The target is a CHAD domain-containing protein from Alphaproteobacteria.

Target sequence: MPYTAYVGVILDLAVTIHGWISALAPLDKSRRRRVTRYATAIADTLARAAEALYEIERQPDDRHAARRAAREFGRITGYVENMVGVLEHHLDGRKLAGVKRRLERLDASAPRSDGLQTAADRRIDRLIAAEGYFRALADGLEP

Starting binder sequence: EEEKELSEEEREKLFEEYMKQLKEIIKKLKKKKDKKDDKKDKDKLEDELNSLLKNFNKHLNNVSAEYRLEFYQLMIDYWKDLQ

Folding the sequences together gives this model.
């Protein structure tokens, strides 16, 4: 379950981060802008990954599409880490440790191109929903 | 083929229709989970869910962030219940 677990972790992080932002004191303008940029970058990355996976659905032997999808997934951990870095001063140490464990799982589960080519179910609908969630999160932070 | 720009009121009404359709699809998927012979029906419902999601993203990306989060949260909640 390497790919579906990976997408599940992305969805869990999106909801968790949204919950933190909703429960924390309002972020200052600089932090809101930085979180918005990372959430948008994650959404754009997920959109490109989903498009590459649609190409694999049409042509399962498309190694170029598989490599593109794997590259896009490889970017997500860094964007999430940066977004958590903006928020970390608003989290207690136990919440922060829990988030860091989730990030380690995300990085450890990152799909490789050969796994994406042979996956029985690429769960593209979940990626599209994750994209939409992160984009809506970013839009909601704009003043 | 004509693209009609919707008023804000029309977009809110369309959002309510998408939410209703989403809830109906999820309800049907939960019922099919309990039946062994439902593979083709489940695949069709999942295709309908994917189509609804794509159309939502295409037509309703200007709807308020709060409404869009509500829509996606319902989908995420469904997928978490599968675990």

All structures and binding outcomes here were computed, not measured.

## L69A and K80G

In the binder's third helix, L69 lay against the target's H18, Y133 and A136, while K80 only grazed target D12. With L69A and K80G, predicted affinity fell sharply from that of the starting design, our baseline. No reliable pose emerged. Alanine probably left a hydrophobic gap, and glycine may have loosened the helix.

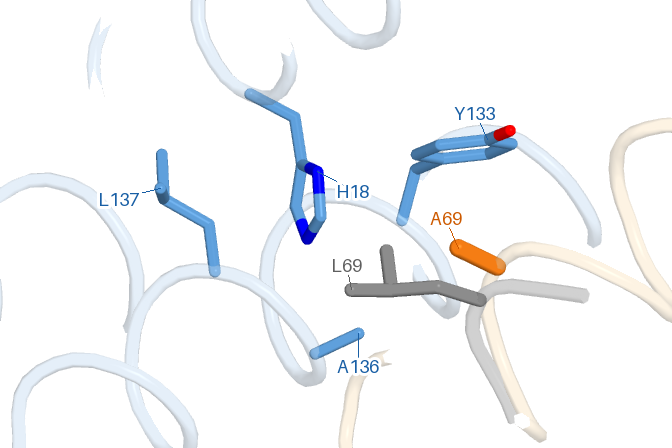
L69A beside target H18, Y133, A136 and L137, with the old side chain gray, the new one orange and target residues blue. The close-ups each come from a single predicted structure, whose polar contacts are dashed; the text counts only contacts that most of the models share.

## Y72S and M75Y

On the same helix, Y72 rested on the target's A129, G132 and Y133, and M75 had no lasting contact. The computed effect of Y72S with M75Y was strongly negative, and the binder could not be placed with confidence. Alanine and glycine leave a flat patch that a ring can cover and serine cannot, although the added bulk at 75 may also have mattered.

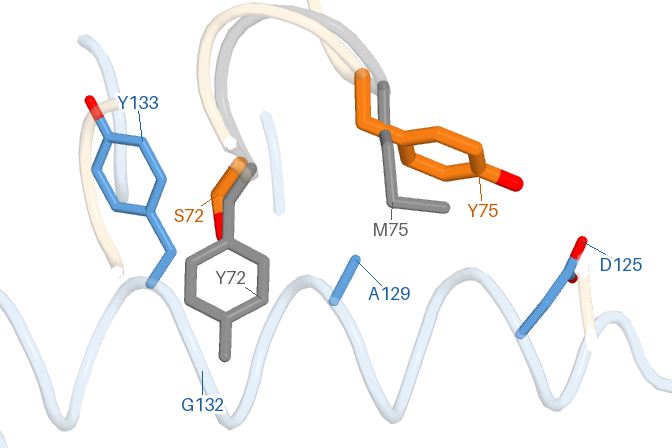
Y72S and M75Y, laid onto the baseline pose, near target D125, A129, G132 and Y133.

## Y72F and W79Q

Y72F removed the hydroxyl from the ring on that flat patch, and W79Q replaced an indole touching target L11, D125, R126 and A129. The model suggested that the pair greatly diminished binding, and it gave no dependable pose. Losing the broad aromatic surface at 79 seems the larger insult, but I cannot clear the phenylalanine.

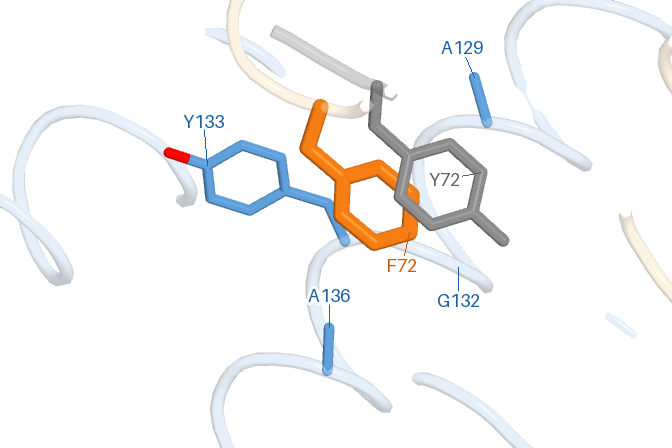
Y72F, laid onto the baseline pose, with target A129, G132, Y133 and A136.

## A65N and L69S

Binder A65 sat against the target's A136 and D139, a turn away from L69 on H18, Y133 and A136. The A65N, L69S variant was predicted to bind far less tightly than the baseline. Its placement was uncertain. Both changes put polar groups against partly nonpolar surface, where shedding water may have cost more than it returned.

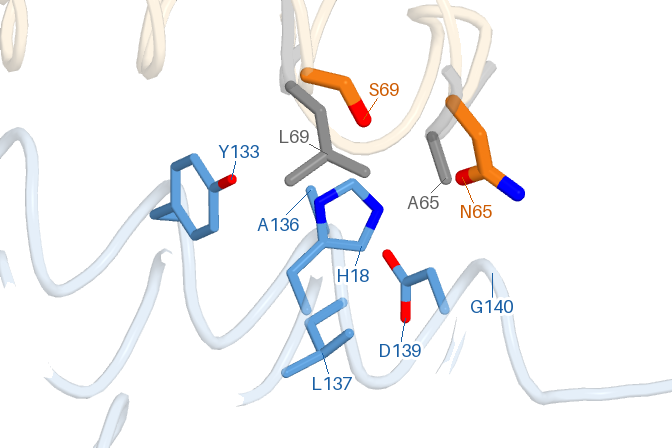
L69S and A65N, laid onto the baseline pose, with target H18, Y133, A136, L137, D139 and G140.

## Q73Y and W79Y

Binder Q73 touched target V15 and hydrogen-bonded to Y133, while W79 spanned L11, D125, R126 and A129. With Q73Y and W79Y, the modelled complex formed more favorably, and this variant became the baseline.

Y73 gave up the hydrogen bond but lay against V15, H18 and Y133. Y79 kept the tryptophan's partners except L11, which binder K80 now reached. Binder I76 gained target A129 and A130, while N50 and L53, on the second helix, lost some contact. A broader side chain at 73 and a slimmer ring at 79 may have seated the third helix better, though their contributions cannot be separated.

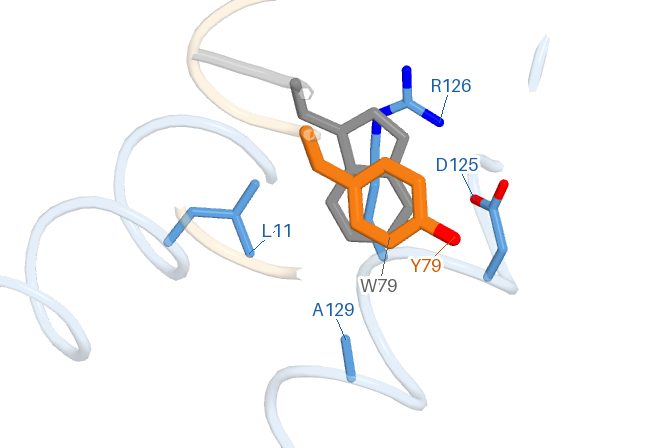
W79Y with target L11, D125, R126 and A129.

## A65I and L82A

In this baseline, A65 touched target D139, and L82, near the binder's C-terminus, just brushed R126. Once A65I and L82A were introduced, the predicted interaction weakened greatly. I65 reached D139 and G140, A82 made no steady contact, and binder K80 moved from L11 and D12 to R126. A branched side chain may have been awkward beside the aspartate, or L82 may have supported the binder's fold.

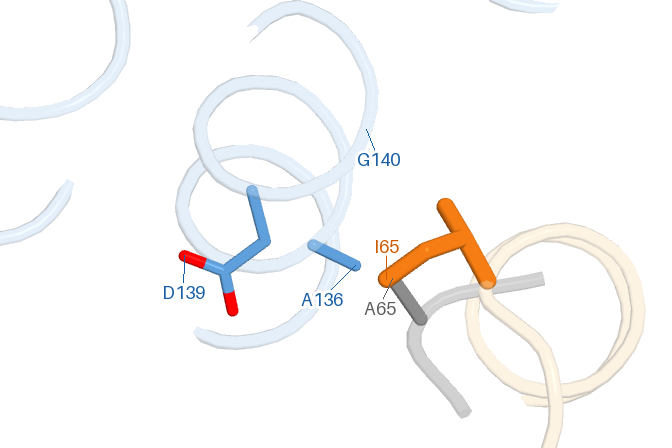
A65I with target A136, D139 and G140.

## L69F and Y79H

Binder L69 now nestled among target H18, Y133, A136 and L137, and Y79 lay on D125, R126 and A129. Predicted affinity dropped steeply with L69F and Y79H, leaving no trustworthy pose. Phenylalanine may have crowded the site at 69, while the smaller, more polar histidine would cover less than tyrosine.

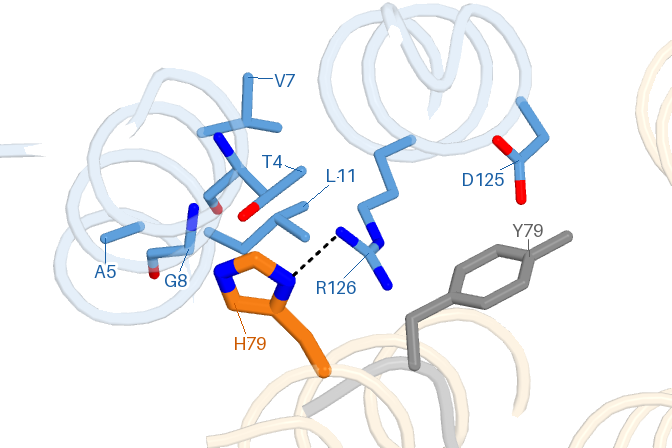
Y79H with nearby target residues, including G8, L11, D125 and R126.

## Y72G and I76L

Binder Y72 covered target A129, G132 and Y133, and I76, a turn along, touched L11, A129, A130 and Y133. Against the baseline, Y72G with I76L was computed to be very unfavorable. The model found no convincing arrangement. I would suspect glycine first, since it removes the whole ring and favors helix poorly, whereas leucine preserves isoleucine's volume.

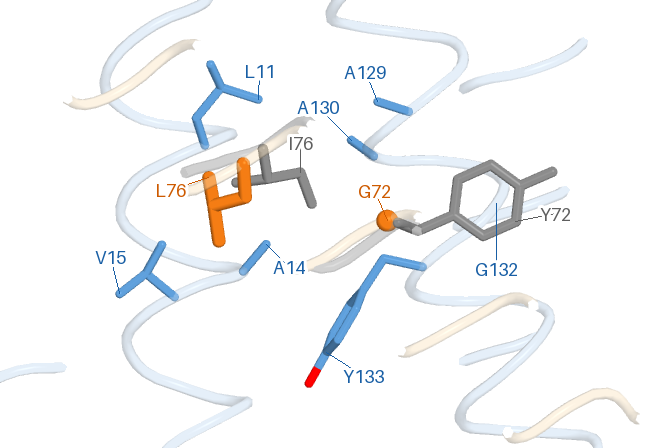
I76L and Y72G, laid onto the baseline pose, with target L11, V15, A129, A130, G132 and Y133.

## R68F and Y73R

Binder R68 formed a salt bridge with target D139, and Y73 lay across V15, H18 and Y133. According to the model, R68F with Y73R probably reduced binding severely, and no pose was secure. Phenylalanine cannot pair with a carboxylate, and arginine brought charge to a largely nonpolar patch, so either could have been responsible.

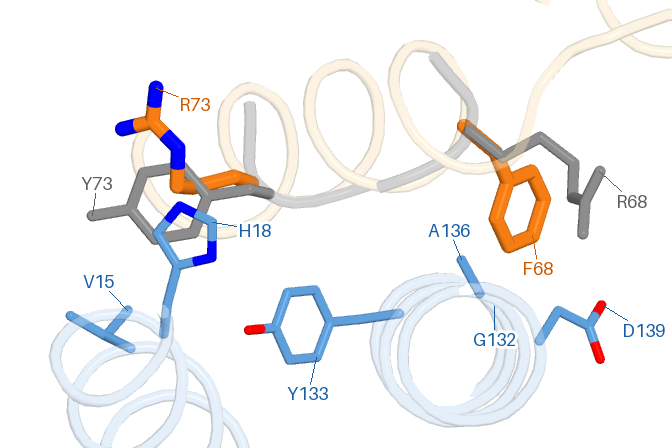
R68F and Y73R, laid onto the baseline pose, with target V15, H18, Y133, A136 and D139.

## L69F and Y79M

L69F again replaced the leucine among target H18, Y133, A136 and L137, this time with Y79M replacing the ring on D125, R126 and A129. The variant was expected to bind much less avidly than the baseline.

F69 kept the leucine's partners, but M79 held only R126, and the pose shifted. The second helix gained contact, including a salt bridge from binder E46 to target R123, while binder Y73, I76 and K80 each lost some. Bulk at 69 or the missing ring at 79 may have unseated the third helix.

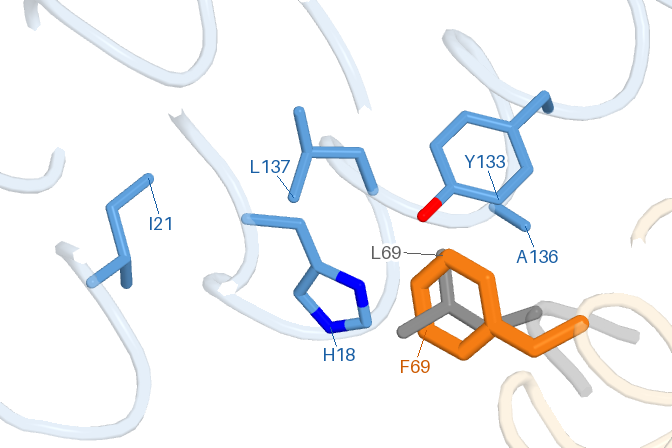
L69F with target H18, I21, Y133, A136 and L137.

## L69V and I76L

L69V shortened the side chain touching target H18, Y133, A136 and L137, and I76L moved the branch point of the one touching L11, A129, A130 and Y133. The predicted association was stronger, and both changes were carried into a new baseline.

V69 touched only Y133 and A136, and L76 let go of L11. Binder Y73, Y79 and K80 also shed some packing, but N50 regained target D125, and L53 settled on I128 and A129. The reshaped pair may have let the second helix close in. The result also suggests that glycine was the trouble in the earlier Y72G, I76L variant.

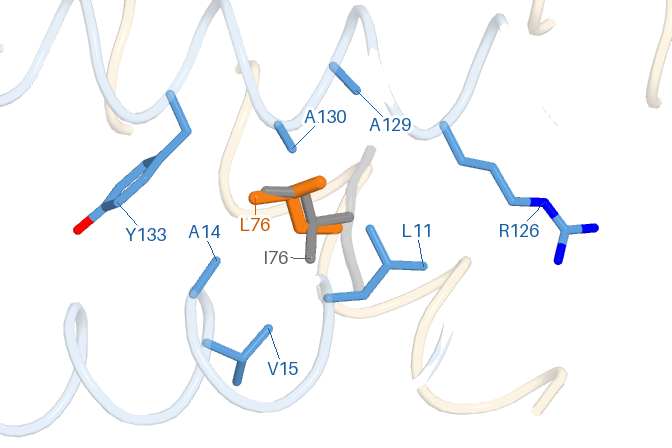
I76L with target L11, A14, V15, R126, A129, A130 and Y133.

## K32L and K80L

K32, in the binder's first helix, had no regular contact with the target, while K80 lay against its D12 and V15. With K32L and K80L, the modelled interaction weakened. L32 stayed out of the interface and L80 added L11, but binder N50 left D125, and L53 left I128 and A129. Leucine may have drawn the binder toward L11 at the second helix's expense, and it removed a positive charge near D12.

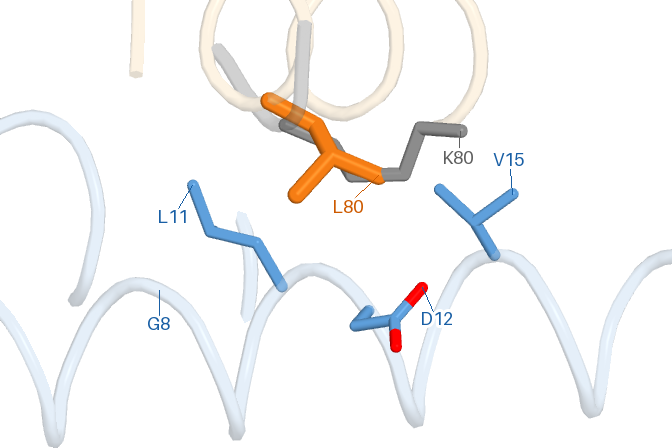
K80L with target G8, L11, D12 and V15.

## H59Y and V69M

H59, in the binder's second helix, made no sustained target contact, and V69 touched the target's Y133 and A136. Predicted affinity decreased with H59Y and V69M. Y59 made no steady contact either. M69 reached H18 and L137 as well, yet N50 and L53 lost the same contacts as in the preceding variant. The longer side chain may have propped the second helix away.

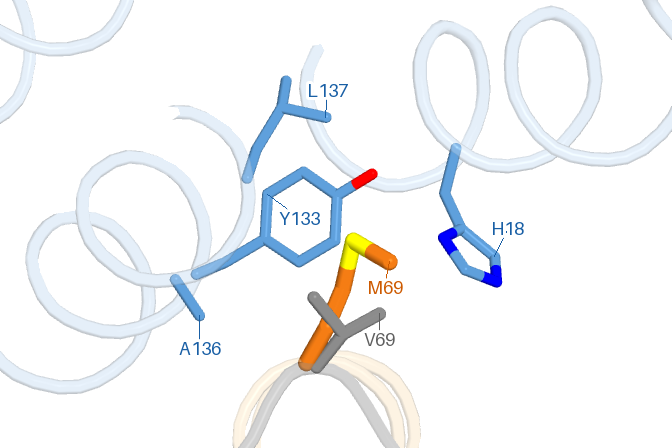
V69M with target H18, Y133, A136 and L137.

## V69M and K80L

This variant combined V69M, at the position touching target Y133 and A136, with K80L, at the one touching D12 and V15. The computed outcome was a large loss of binding. M69 again added H18 and L137, and both L80 and L76 reached L11, but the second helix lost those same contacts. The two changes' apparent costs may have accumulated, despite the extra hydrophobic packing.

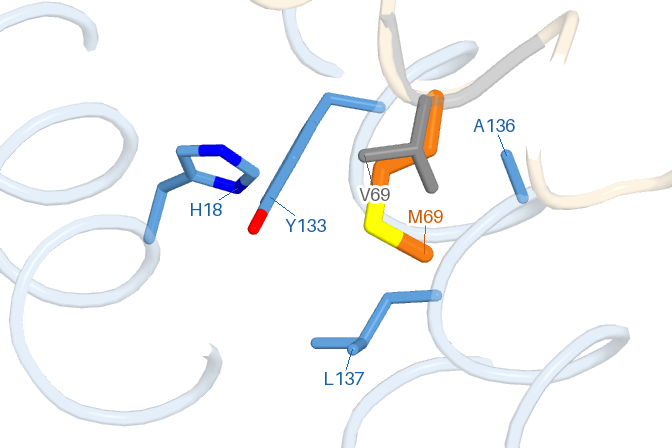
V69M with target H18, Y133, A136 and L137.

## L53I and K80N

From the binder's second helix, L53 touched target D125, I128 and A129, while K80 lay on D12 and V15. The model indicated that L53I with K80N diminished binding markedly. I53 made no steady contact, and N80 only skimmed G8, L11 and D12. Binder N50 lost D125, and Q83 lost its hydrogen bond to target R123. Both replacements probably lacked the reach of the originals.

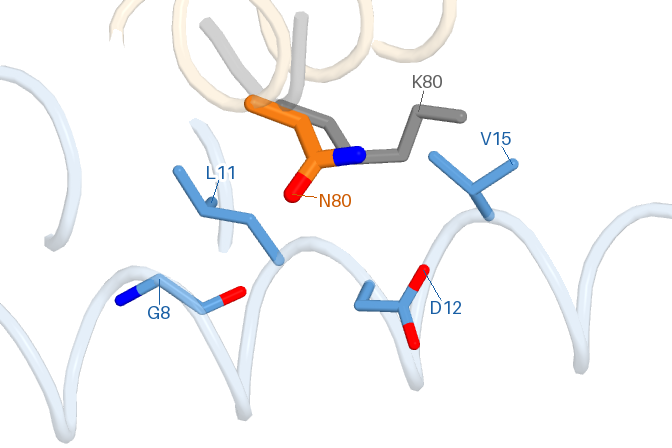
K80N with target G8, L11, D12 and V15.

## L76F and K80L

Binder L76 sat on target A129, A130 and Y133, a turn from K80 on D12 and V15. The L76F, K80L variant was predicted to bind far more weakly than the baseline, with no credible pose. Other K80L variants had retained a pose, so I suspect the phenylalanine was too large for this central position.

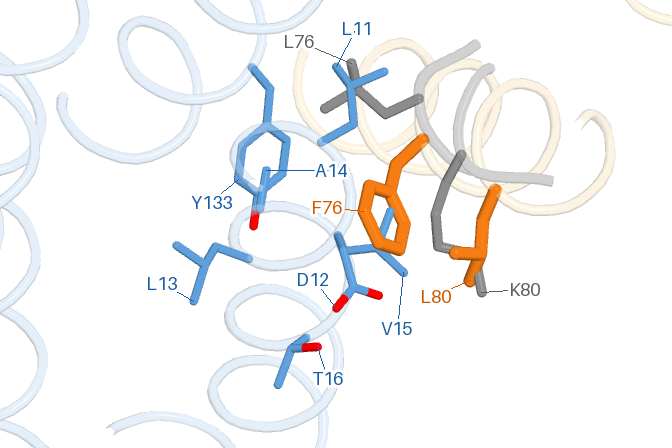
L76F and K80L, laid onto the baseline pose, with target L11, D12, A14, V15 and Y133.

## Y67N and Y72G

Binder Y67 had no persistent target contact, whereas Y72 still covered A129, G132 and Y133. With Y67N and Y72G, the modelled association was much poorer, and the binder had no well-defined position. This again points to the ring at 72, although Y67 may have helped hold the binder's fold together.

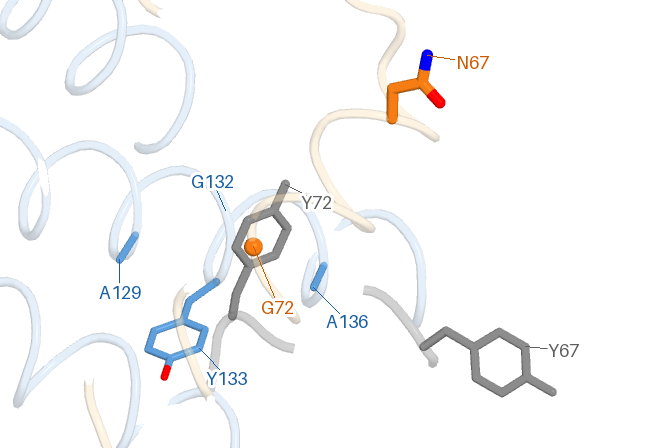
Y72G and Y67N, with target A129, G132, Y133 and A136.

## What the target wants

The best design carried L69V, Q73Y, I76L and W79Y. It was predicted to bind far better than the starting design, with a confidently modelled interface.

Final binder sequence: EEEKELSEEEREKLFEEYMKQLKEIIKKLKKKKDKKDDKKDKDKLEDELNSLLKNFNKHLNNVSAEYRVEFYYLMLDYYKDLQ

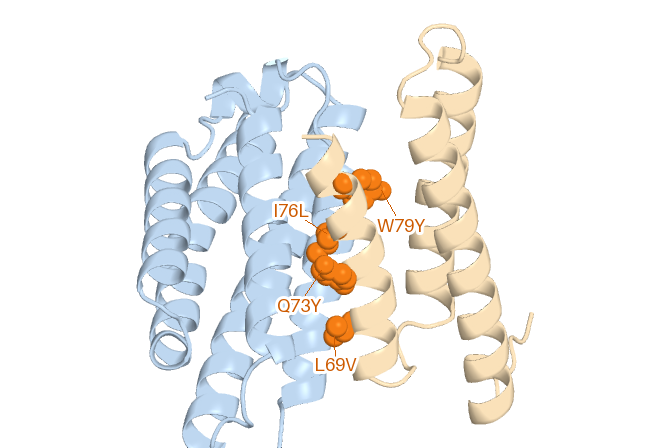
The final complex, with the target pale blue, the binder pale orange and the side chains that differ from the start as orange spheres.

Changes always came in pairs, so preferences at single positions are inferences. The predictions favor a binder helix with a closely fitted nonpolar center: valine at 69 against target Y133 and A136, tyrosine at 72 over A129, G132 and Y133, and leucine at 76 on A129, A130 and Y133. Tyrosines suit the flanks, with 73 on target V15 and H18, and 79 on R126 and A129, hydrogen-bonded to D125.

At the edges, they favor a small residue at 65 and arginine at 68 by target D139, lysine at 80 beside D12 and V15, and glutamine at 83 bonding to R123. The second helix appears to help, through N50 on target D125 and L53 on D125, I128 and A129.

The models argue against replacing Y72, putting alanine or serine at 69, or using glutamine, histidine or methionine at 79. They also discourage phenylalanine at 69 or 76, methionine at 69 and leucine at 80. Extra hydrophobic contact along the third helix did not improve predicted binding in the final baseline, where it came with a loss of contact from the second.